Antibody recognition of a DUF5659 domain

The target is a DUF5659 domain-containing protein from the Parcubacteria group, and the sequence may represent just one of its domains. The binder is an antibody Fv.

Target: MTMNQNNKDFRTADLSLTAALCVSGFVVEEMERVSPTRSVFIFQNSAGLQEGVNAYWRGDLRVEPQAFFNQLKTLKARIYER

Starting design: VH: EVQLVQSGAEVKKPGSSVKVSCKASGGSFRSSIINWVRQAPGQGLEWMGGINLNVGLANYAQKFQGRVTITADESTSTAYMELSSLRSEDTAVYFCARTDLRNHTGFDIWGQGTMVTVSS VL: QSVLTQPPSASGTPGLRVTISCSGSSSNIDSRYVNWYQHLPGTAPKLLIHSNNERPSGVPDRFSGSKSGTSASLAISGLQSEDEADYYCAALEAISWSTVFGGGTKLTVL

Folding the sequences together gives this model.
Amino acid sequence: MTMNQNNKDFRTADLSLTAALCVSGFVVEEMERVSPTRSVFIFQNSAGLQEGVNAYWRGDLRVEPQAFFNQLKTLKARIYER
Amino acid sequence: EVQLVQSGAEVKKPGSSVKVSCKASGGSFRSSIINWVRQAPGQGLEWMGGINLNVGLANYAQKFQGRVTITADESTSTAYMELSSLRSEDTAVYFCARTDLRNHTGFDIWGQGTMVTVSS
Amino acid sequence: QSVLTQPPSASGTPGLRVTISCSGSSSNIDSRYVNWYQHLPGTAPKLLIHSNNERPSGVPDRFSGSKSGTSASLAISGLQSEDEADYYCAALEAISWSTVFGGGTKLTVL
């Protein structure tokens, strides 16, 4: 019974942001199809998540490049997994 | 619930290596960081490093960079910590501990510890 | 790289309140999340407080945490004999999941 469990998710359709967050130590809780051609990735709000999102948009987030590329491939495969 | 069970105590000679295992049960292995923390006799807790199992990436404390290797085998739900070039100062209890990647609630589940003794 | 300083020992009287401090710098405590662990020798450590002031399920509400500037604090009210243990603060850099522990405080209940 933490505040994070009861408050809200972080949702994004941005593949690059999602991959960067995964490499930074967060995990996609679930993926929702919002239309036949568009999917949304859902993270639980947790300590450090918003800081990661902010760092990404500032251009300050640093990620290991092979892990990032592999995450992009994995996320693309999940999108097309029908 | 989730449990972490570590391999048994080890006695090692200086200059050798030790590999400690940490088997997870009762939860999602991939949605975790497995951390390694040690405590030498009469000393405090010391973080050595951890592996993000979702992406297979390990990070290490600067003090241990180059001597420690942290790996995992998803098929057996087991993480490993290998410490090389052992010295008497490496005598300690070694713990594995989980961070849940979904909520980041610190090290919420701990293994029972593995005593590693380095003696000549 | 960063150092977290705790008093090496503390003591308290049953039923009263004790506070354990954790001092750092703007680059560790101020910019990071602070966790607290209880460690009874011979056992595994136990998480008491995460995210500066949150209690995991099963931790009594007489344990509380706070953070202000470069300092963090663990408070134990209604002190009990089983609270005699070592207590560690830890600073977490969530983006890199790196952690640094304080030196620990041995709490004696008199």
């Amino acid at each position: 019974m933490t505040m994070n469990q009861n408050n809200k998710d972080f949702r994004t359709a941005d593949l690059s942001l999602t991959a960067a967050l995964c490499v930074s130590g967060f995990v996609v809780e679930e993926m929702e199809r919002v239309s036949p051609t568009r999917s949304v990735f859902i993270f639980q709000n947790s300590a450090g998540l918003q800081e990661g999102v902010n760092a990404y948009w500032r251009g300050d987030l640093r990620v290991e490049p092979q892990a990032f590329f592999n995450q992009l491939k994995t996320l693309k495969a999940r999108i097309y997994e029908r | 619930e989730v449990q972490l069970v570590q391999s048994g105590a080890e006695v090692k000679k200086p200059g050798s290596s030790v590999k400690v295992s940490c088997k997870a049960s009762g939860g999602s292995f991939r949605s975790s960081i497995i951390n390694w923390v040690r405590q030498a006799p009469g000393q405090g807790l010391e973080w050595m490093g951890g592996i993000n199992l979702n992406v297979g990436l390990a990070n290490y404390a600067q003090k241990f960079q180059g001597r420690v290797t942290i790996t995992a085998d998803e098929s057996t739900s087991t993480a490993y910590m290998e410490l090389s070039s052992l010295r008497s100062e490496d005598t300690a209890v070694y713990f594995c501990a989980r961070t849940d990647l979904r909520n980041h609630t610190g090290f919420d589940i701990w293994g029972q510890g593995t005593m590693v003794t380095v003696s000549s | 790289q960063s150092v977290l300083t705790q008093p090496p020992s503390a003591s308290g009287t049953p039923g009263l309140r004790v506070t354990i401090s954790c001092s750092g710098s703007s680059s560790n405590i101020d910019s990071r999340y602070v966790n607290w662990y209880q460690h009874l020798p011979g056992t595994a450590p136990k998480l008491l407080i995460h995210s500066n002031n949150e209690r995991p399920s099963g931790v009594p509400d007489r344990f509380s945490g706070s953070k202000s500037g470069t300092s963090a604090s663990l408070a134990i009210s209604g002190l009990q004999s089983e609270d005699e243990a070592d207590y560690y603060c830890a600073a977490l850099e969530a983006i890199s999941w790196s952690t640094v522990f304080g030196g620990g405080t041995k709490l004696t209940v008199l």

The site centres on a helix end (Cys22 to Ser24) and the loop that follows (Gly25 to Val27), flanked by Glu29 on a strand and Glu51 and Gly52 on another helix. Heavy- and light-chain residues carry the prefixes H: and L:, target residues carry none, and numbering is sequential along each chain.

All structures and binding outcomes here are computed, not measured. Each mutant is made from, and compared with, the incumbent, the best design so far.

(1) H:L101I/L:Y33K changes both chains. H:Leu101 in CDR-H3 lies against Gly25 and Val27, while L:Tyr33 in CDR-L1 touches Ala47 and hydrogen-bonds to Glu51. The mutant is a much poorer predicted binder. It has no reliable placement on the target, and the two mutations cannot be judged separately.

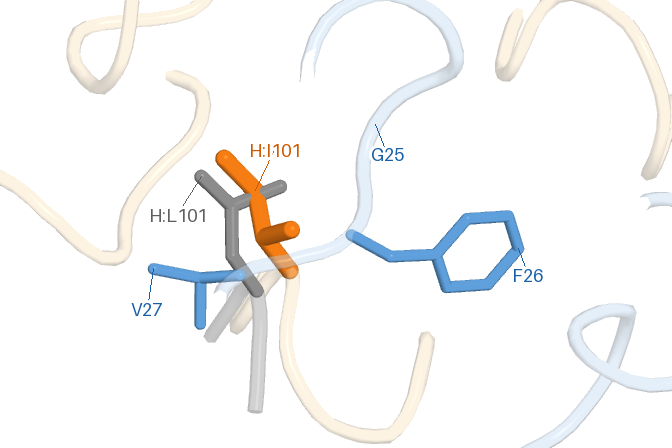
H:L101I overlaid on the earlier pose near Gly25, Phe26 and Val27, with the old side chain gray, the new one orange and target residues blue. Throughout, dashed lines are the polar contacts of just the one model drawn; a bond that most other predictions lack is treated as absent in the text.

(2) L:Y33R alone replaces the tyrosine that meets Ala47 and Glu51. The result is a far poorer predicted binder, again without a dependable pose. Arginine could in principle pair with Glu51, but a nearby opposite charge does not guarantee a salt bridge.

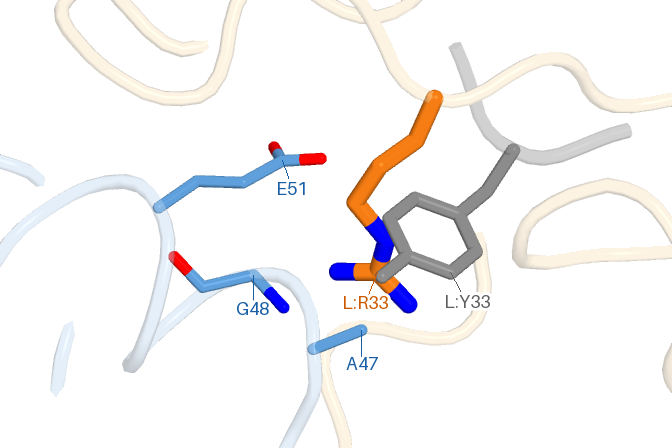
L:Y33R beside Ala47, Gly48 and Glu51.

(3) L:H50D puts an acid at a framework position with no lasting target contact. This is a much poorer predicted binder. Its placement is uncertain, and the contacts offer no explanation.

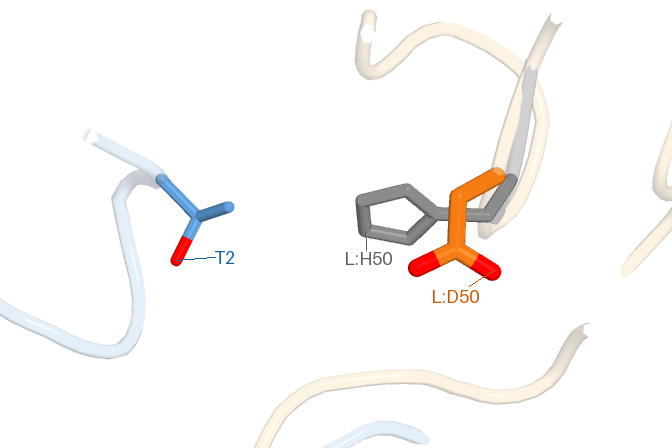
L:H50D overlaid on the earlier pose, with Thr2.

(4) H:L57N/H:L101A replaces the CDR-H2 leucine resting on Glu64 and the CDR-H3 leucine on Gly25 and Val27. The mutant is a better predicted binder and becomes the incumbent. H:Asn57 hydrogen-bonds to the Val23 backbone, and H:Ala101 retains Val27. H:Ile33 and H:His104 now press on Gly25 and H:Arg102 reaches Gln44, though H:Val55 loses Val23. The pair may allow a closer fit, but neither mutation can yet be credited alone.

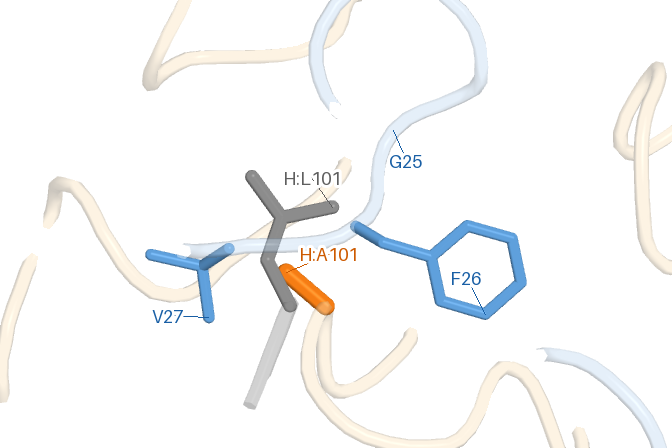
H:L101A with Gly25, Phe26 and Val27.

(5) L:I95P alters the CDR-L3 residue lying against Glu51, Gly52 and Leu61. A far poorer predicted binder results. The proline instead touches Arg62 and makes a backbone hydrogen bond with it, L:Trp97 loses its bond to the Ser24 backbone, and L:Arg32 approaches the like-charged Arg58. Proline's constrained backbone probably reshapes the loop.

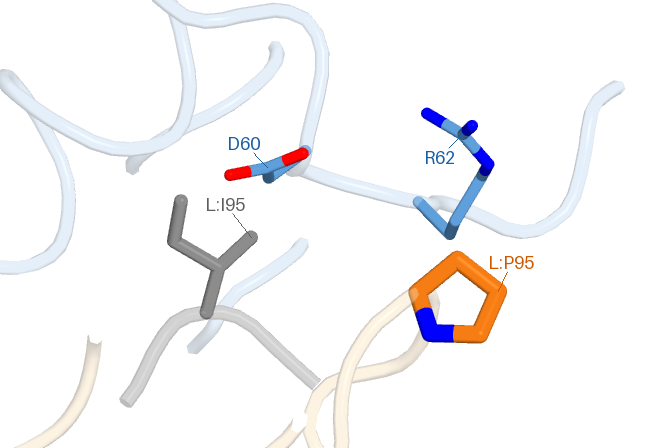
L:I95P near Asp60 and Arg62, with the old binder overlaid on the new pose.

(6) H:I33V removes one carbon from the CDR-H1 side chain that covers Gly25. The mutant is a much poorer predicted binder. Valine only grazes Gly25, which suggests that reach matters: glycine has no side chain to meet the binder halfway.

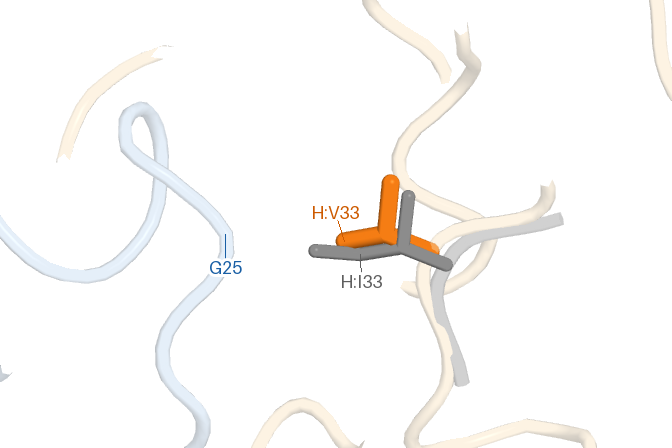
H:I33V opposite Gly25.

(7) H:N57K exchanges the amide bonded to the Val23 backbone for a long, charged side chain. It gives a far poorer predicted binder. Lysine finds no stable partner, H:Asn52 switches its backbone partner from Cys22 to Gly25, and H:Val55 and H:Ile33 lose Cys22 and Gly25, respectively. CDR-H2 appears to slip along the target.

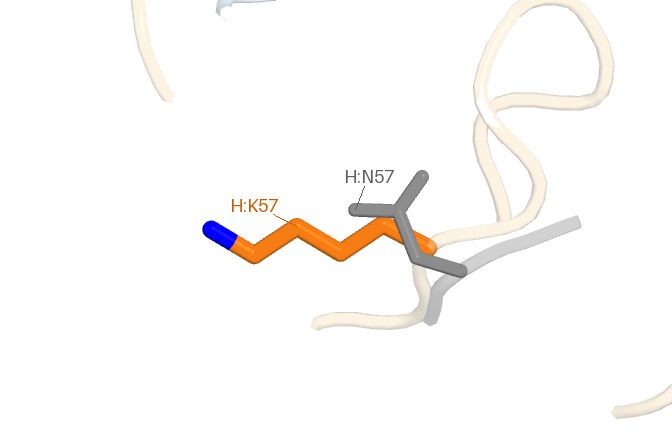
H:N57K with the old binder overlaid on the new pose and no target residue close enough to draw.

(8) H:A101I enlarges the alanine that touches Val27. The mutant is a much poorer predicted binder, and no convincing pose emerges. A branch so near the backbone may crowd the target loop.

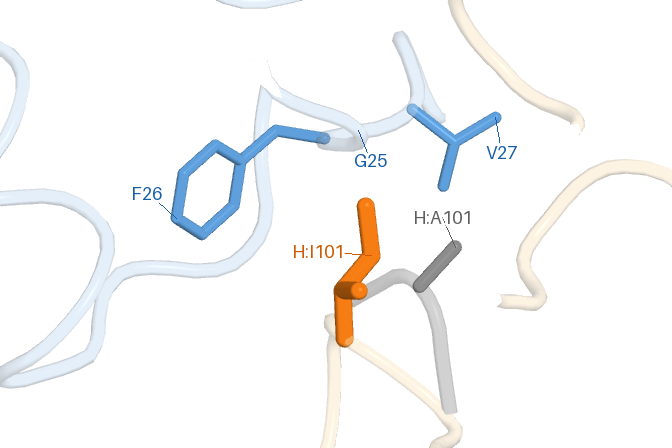
H:A101I overlaid on the earlier pose beside Gly25, Phe26 and Val27.

(9) H:N57M substitutes a flexible, nonpolar chain for the hydrogen-bond partner of Val23. This yields a far poorer predicted binder. Methionine merely brushes Val23, H:Asn52 and H:Val55 leave Cys22, and a new bond from H:Asn103 to Gln44 does not compensate. Together with the lysine result, this suggests that the short amide holds CDR-H2 in register.

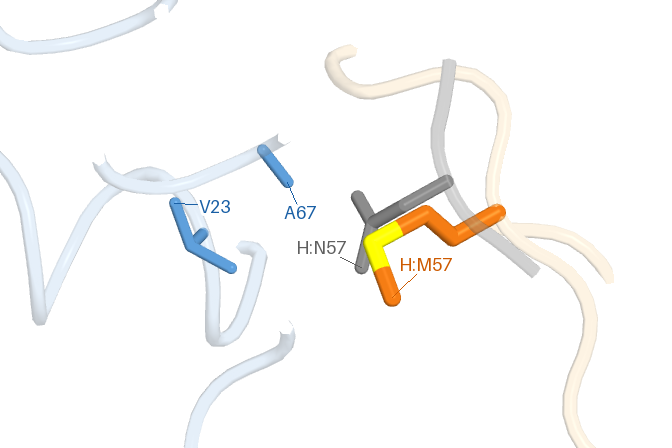
H:N57M with Val23 and Ala67.

(10) L:Y33A removes the ring that, in the incumbent, rests on Ala47 and hydrogen-bonds to its backbone. The mutant is a better predicted binder and is carried forward. The alanine makes no persistent contact, but L:Ala94 now meets Gly48. Less bulk may let CDR-L3 settle against that helix, an opportunity the long arginine would not have offered.

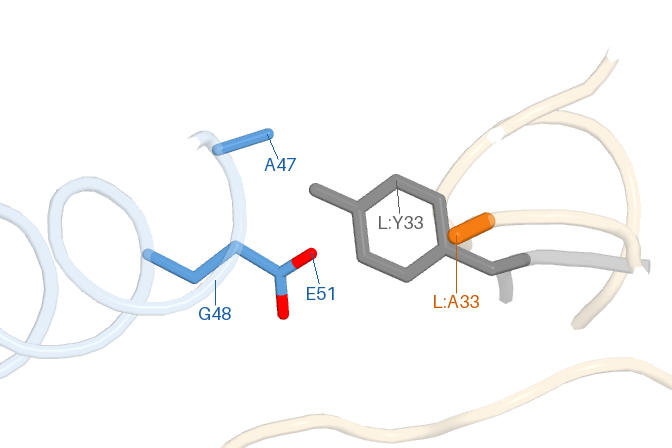
L:Y33A near Ala47, Gly48 and Glu51.

(11) H:I33L rearranges the branching of the side chain on Gly25. The mutant is a comparable predicted binder, so isoleucine stays. Leucine keeps the contact that valine weakened, implying that length matters more here than exact shape.

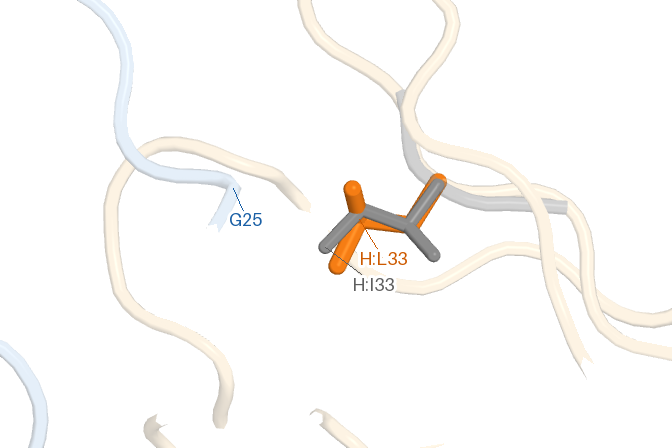
H:I33L opposite Gly25.

(12) L:T99S removes a methyl group from a CDR-L3 residue that does not regularly touch the target. A better predicted binder emerges and takes over as the incumbent. Serine has no regular contact either, so the interface does not explain the gain.

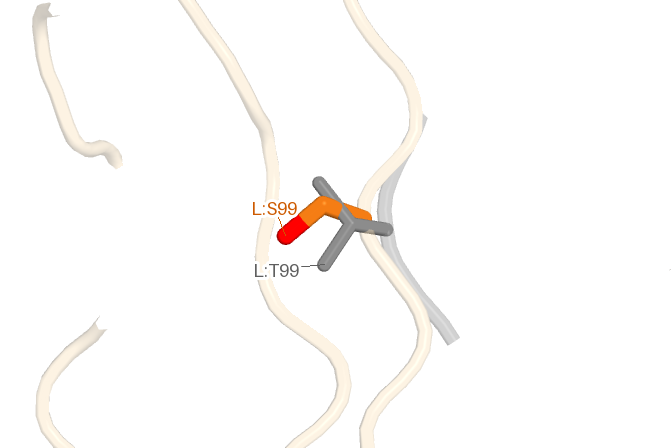
L:T99S, with no target residue near enough to draw.

(13) H:N54I makes a CDR-H2 residue hydrophobic where it only skims Phe26 and Val27. The mutant is a far poorer predicted binder. It docks differently, with isoleucine against Val28, Glu29 and Glu30 and a backbone hydrogen bond to Arg78. The asparagine may support the original loop shape despite touching so little.

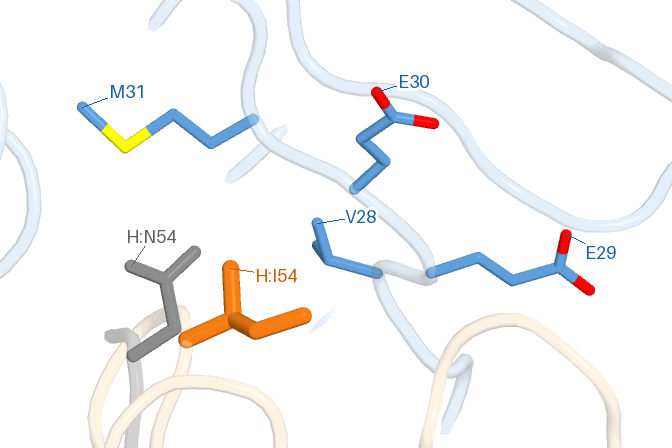
H:N54I with Val28, Glu29, Glu30 and Met31, the old binder overlaid on the new pose.

(14) L:I95V shortens the side chain on Glu51, Gly52 and Leu61. It is about as good a predicted binder as the incumbent, which is retained. Valine touches Ser24 and Leu61, while L:Ala94 gains a backbone hydrogen bond to Glu51. This position seems to tolerate a smaller branched residue that, unlike proline, leaves the backbone unlocked.

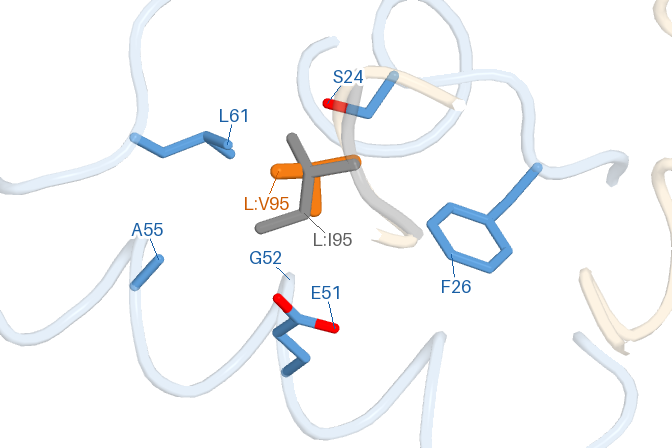
L:I95V among Ser24, Phe26, Glu51, Gly52, Ala55 and Leu61.

(15) H:V55T swaps a methyl for a hydroxyl in the CDR-H2 residue lying on Cys22 and Gln71. The outcome is a much poorer predicted binder with no trustworthy pose. Because size hardly changes, the likely cost is a polar group in a spot suited to nonpolar contact.

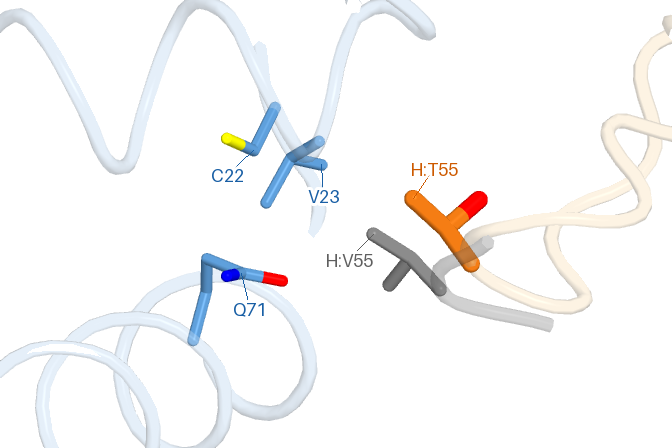
H:V55T near Cys22, Val23 and Gln71.

(16) H:A101L restores the original leucine where alanine touches Val27. The mutant is a far poorer predicted binder. Leucine regains Gly25, but H:Ile33 loses it, suggesting that the two compete for space. This isolates the predicted advantage of alanine in the present background and agrees with the isoleucine result.

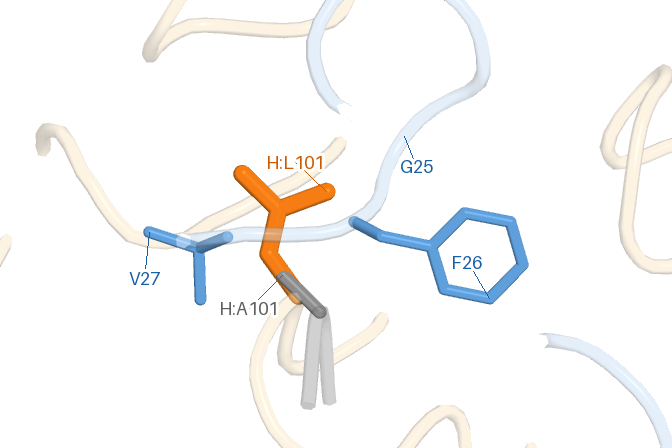
H:A101L with Gly25, Phe26 and Val27.

(17) H:R102L replaces the CDR-H3 arginine that spans Val27, Glu29 and Gln44. This makes a much poorer predicted binder, whose position on the target is unresolved. Leucine presumably lacks both the reach and the positive charge that suit a surface bearing Glu29.

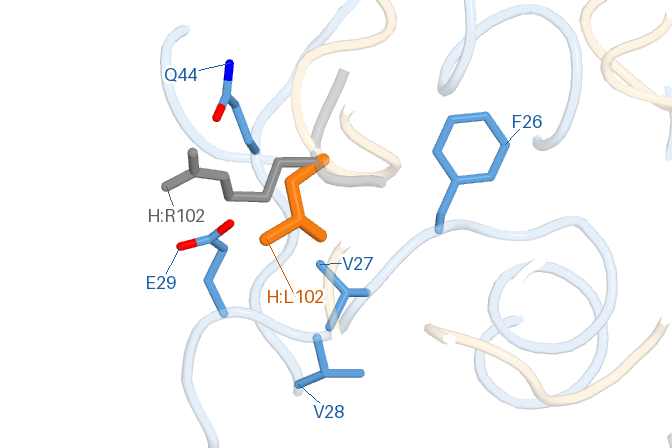
H:R102L overlaid on the earlier pose with Phe26, Val27, Val28, Glu29 and Gln44.

The best design overall is mutant 12, carrying H:L57N/H:L101A/L:Y33A/L:T99S. It is a far better predicted binder than the starting design, and its interface is modelled with confidence.

Final design: VH: EVQLVQSGAEVKKPGSSVKVSCKASGGSFRSSIINWVRQAPGQGLEWMGGINLNVGNANYAQKFQGRVTITADESTSTAYMELSSLRSEDTAVYFCARTDARNHTGFDIWGQGTMVTVSS VL: QSVLTQPPSASGTPGLRVTISCSGSSSNIDSRAVNWYQHLPGTAPKLLIHSNNERPSGVPDRFSGSKSGTSASLAISGLQSEDEADYYCAALEAISWSSVFGGGTKLTVL

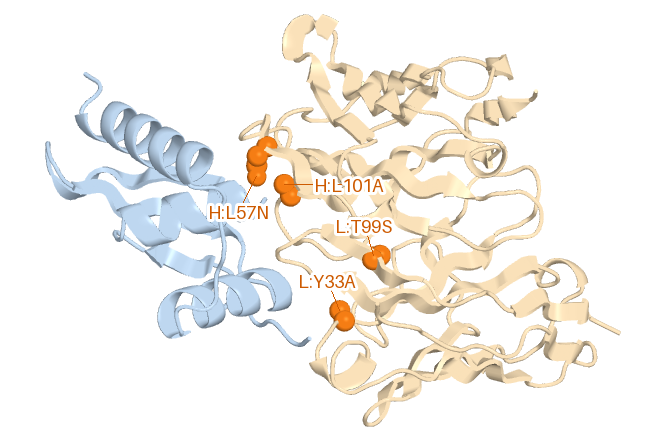
The final complex, with the target pale blue, the binder pale orange and the side chains that differ from the start as orange spheres.

The predictions favor a binder that reads the exposed backbone from Cys22 to Gly25. H:Asn52, H:Asn57, L:Trp97 and H:His104 hydrogen-bond to Cys22, Val23, Ser24 and Gly25, respectively, although only H:Asn57 among them is tested by mutation. Around these bonds, the preferred side chains are isoleucine or leucine at H:33 to reach Gly25, nonpolar valine at H:55 against Cys22, small alanine at H:101 beside Val27, and long, basic arginine at H:102 toward Glu29. On the light chain, isoleucine or valine at L:95 suits Leu61, alanine at L:33 appears to leave room, and serine at L:99 helps for reasons unknown.

The predictions disfavor bulk at H:101, a shortened H:33, lysine or methionine at H:57, a hydroxyl at H:55, leucine at H:102, proline at L:95 and arginine at L:33. They also favor leaving H:Asn54 and L:His50 in place, however little these touch the target.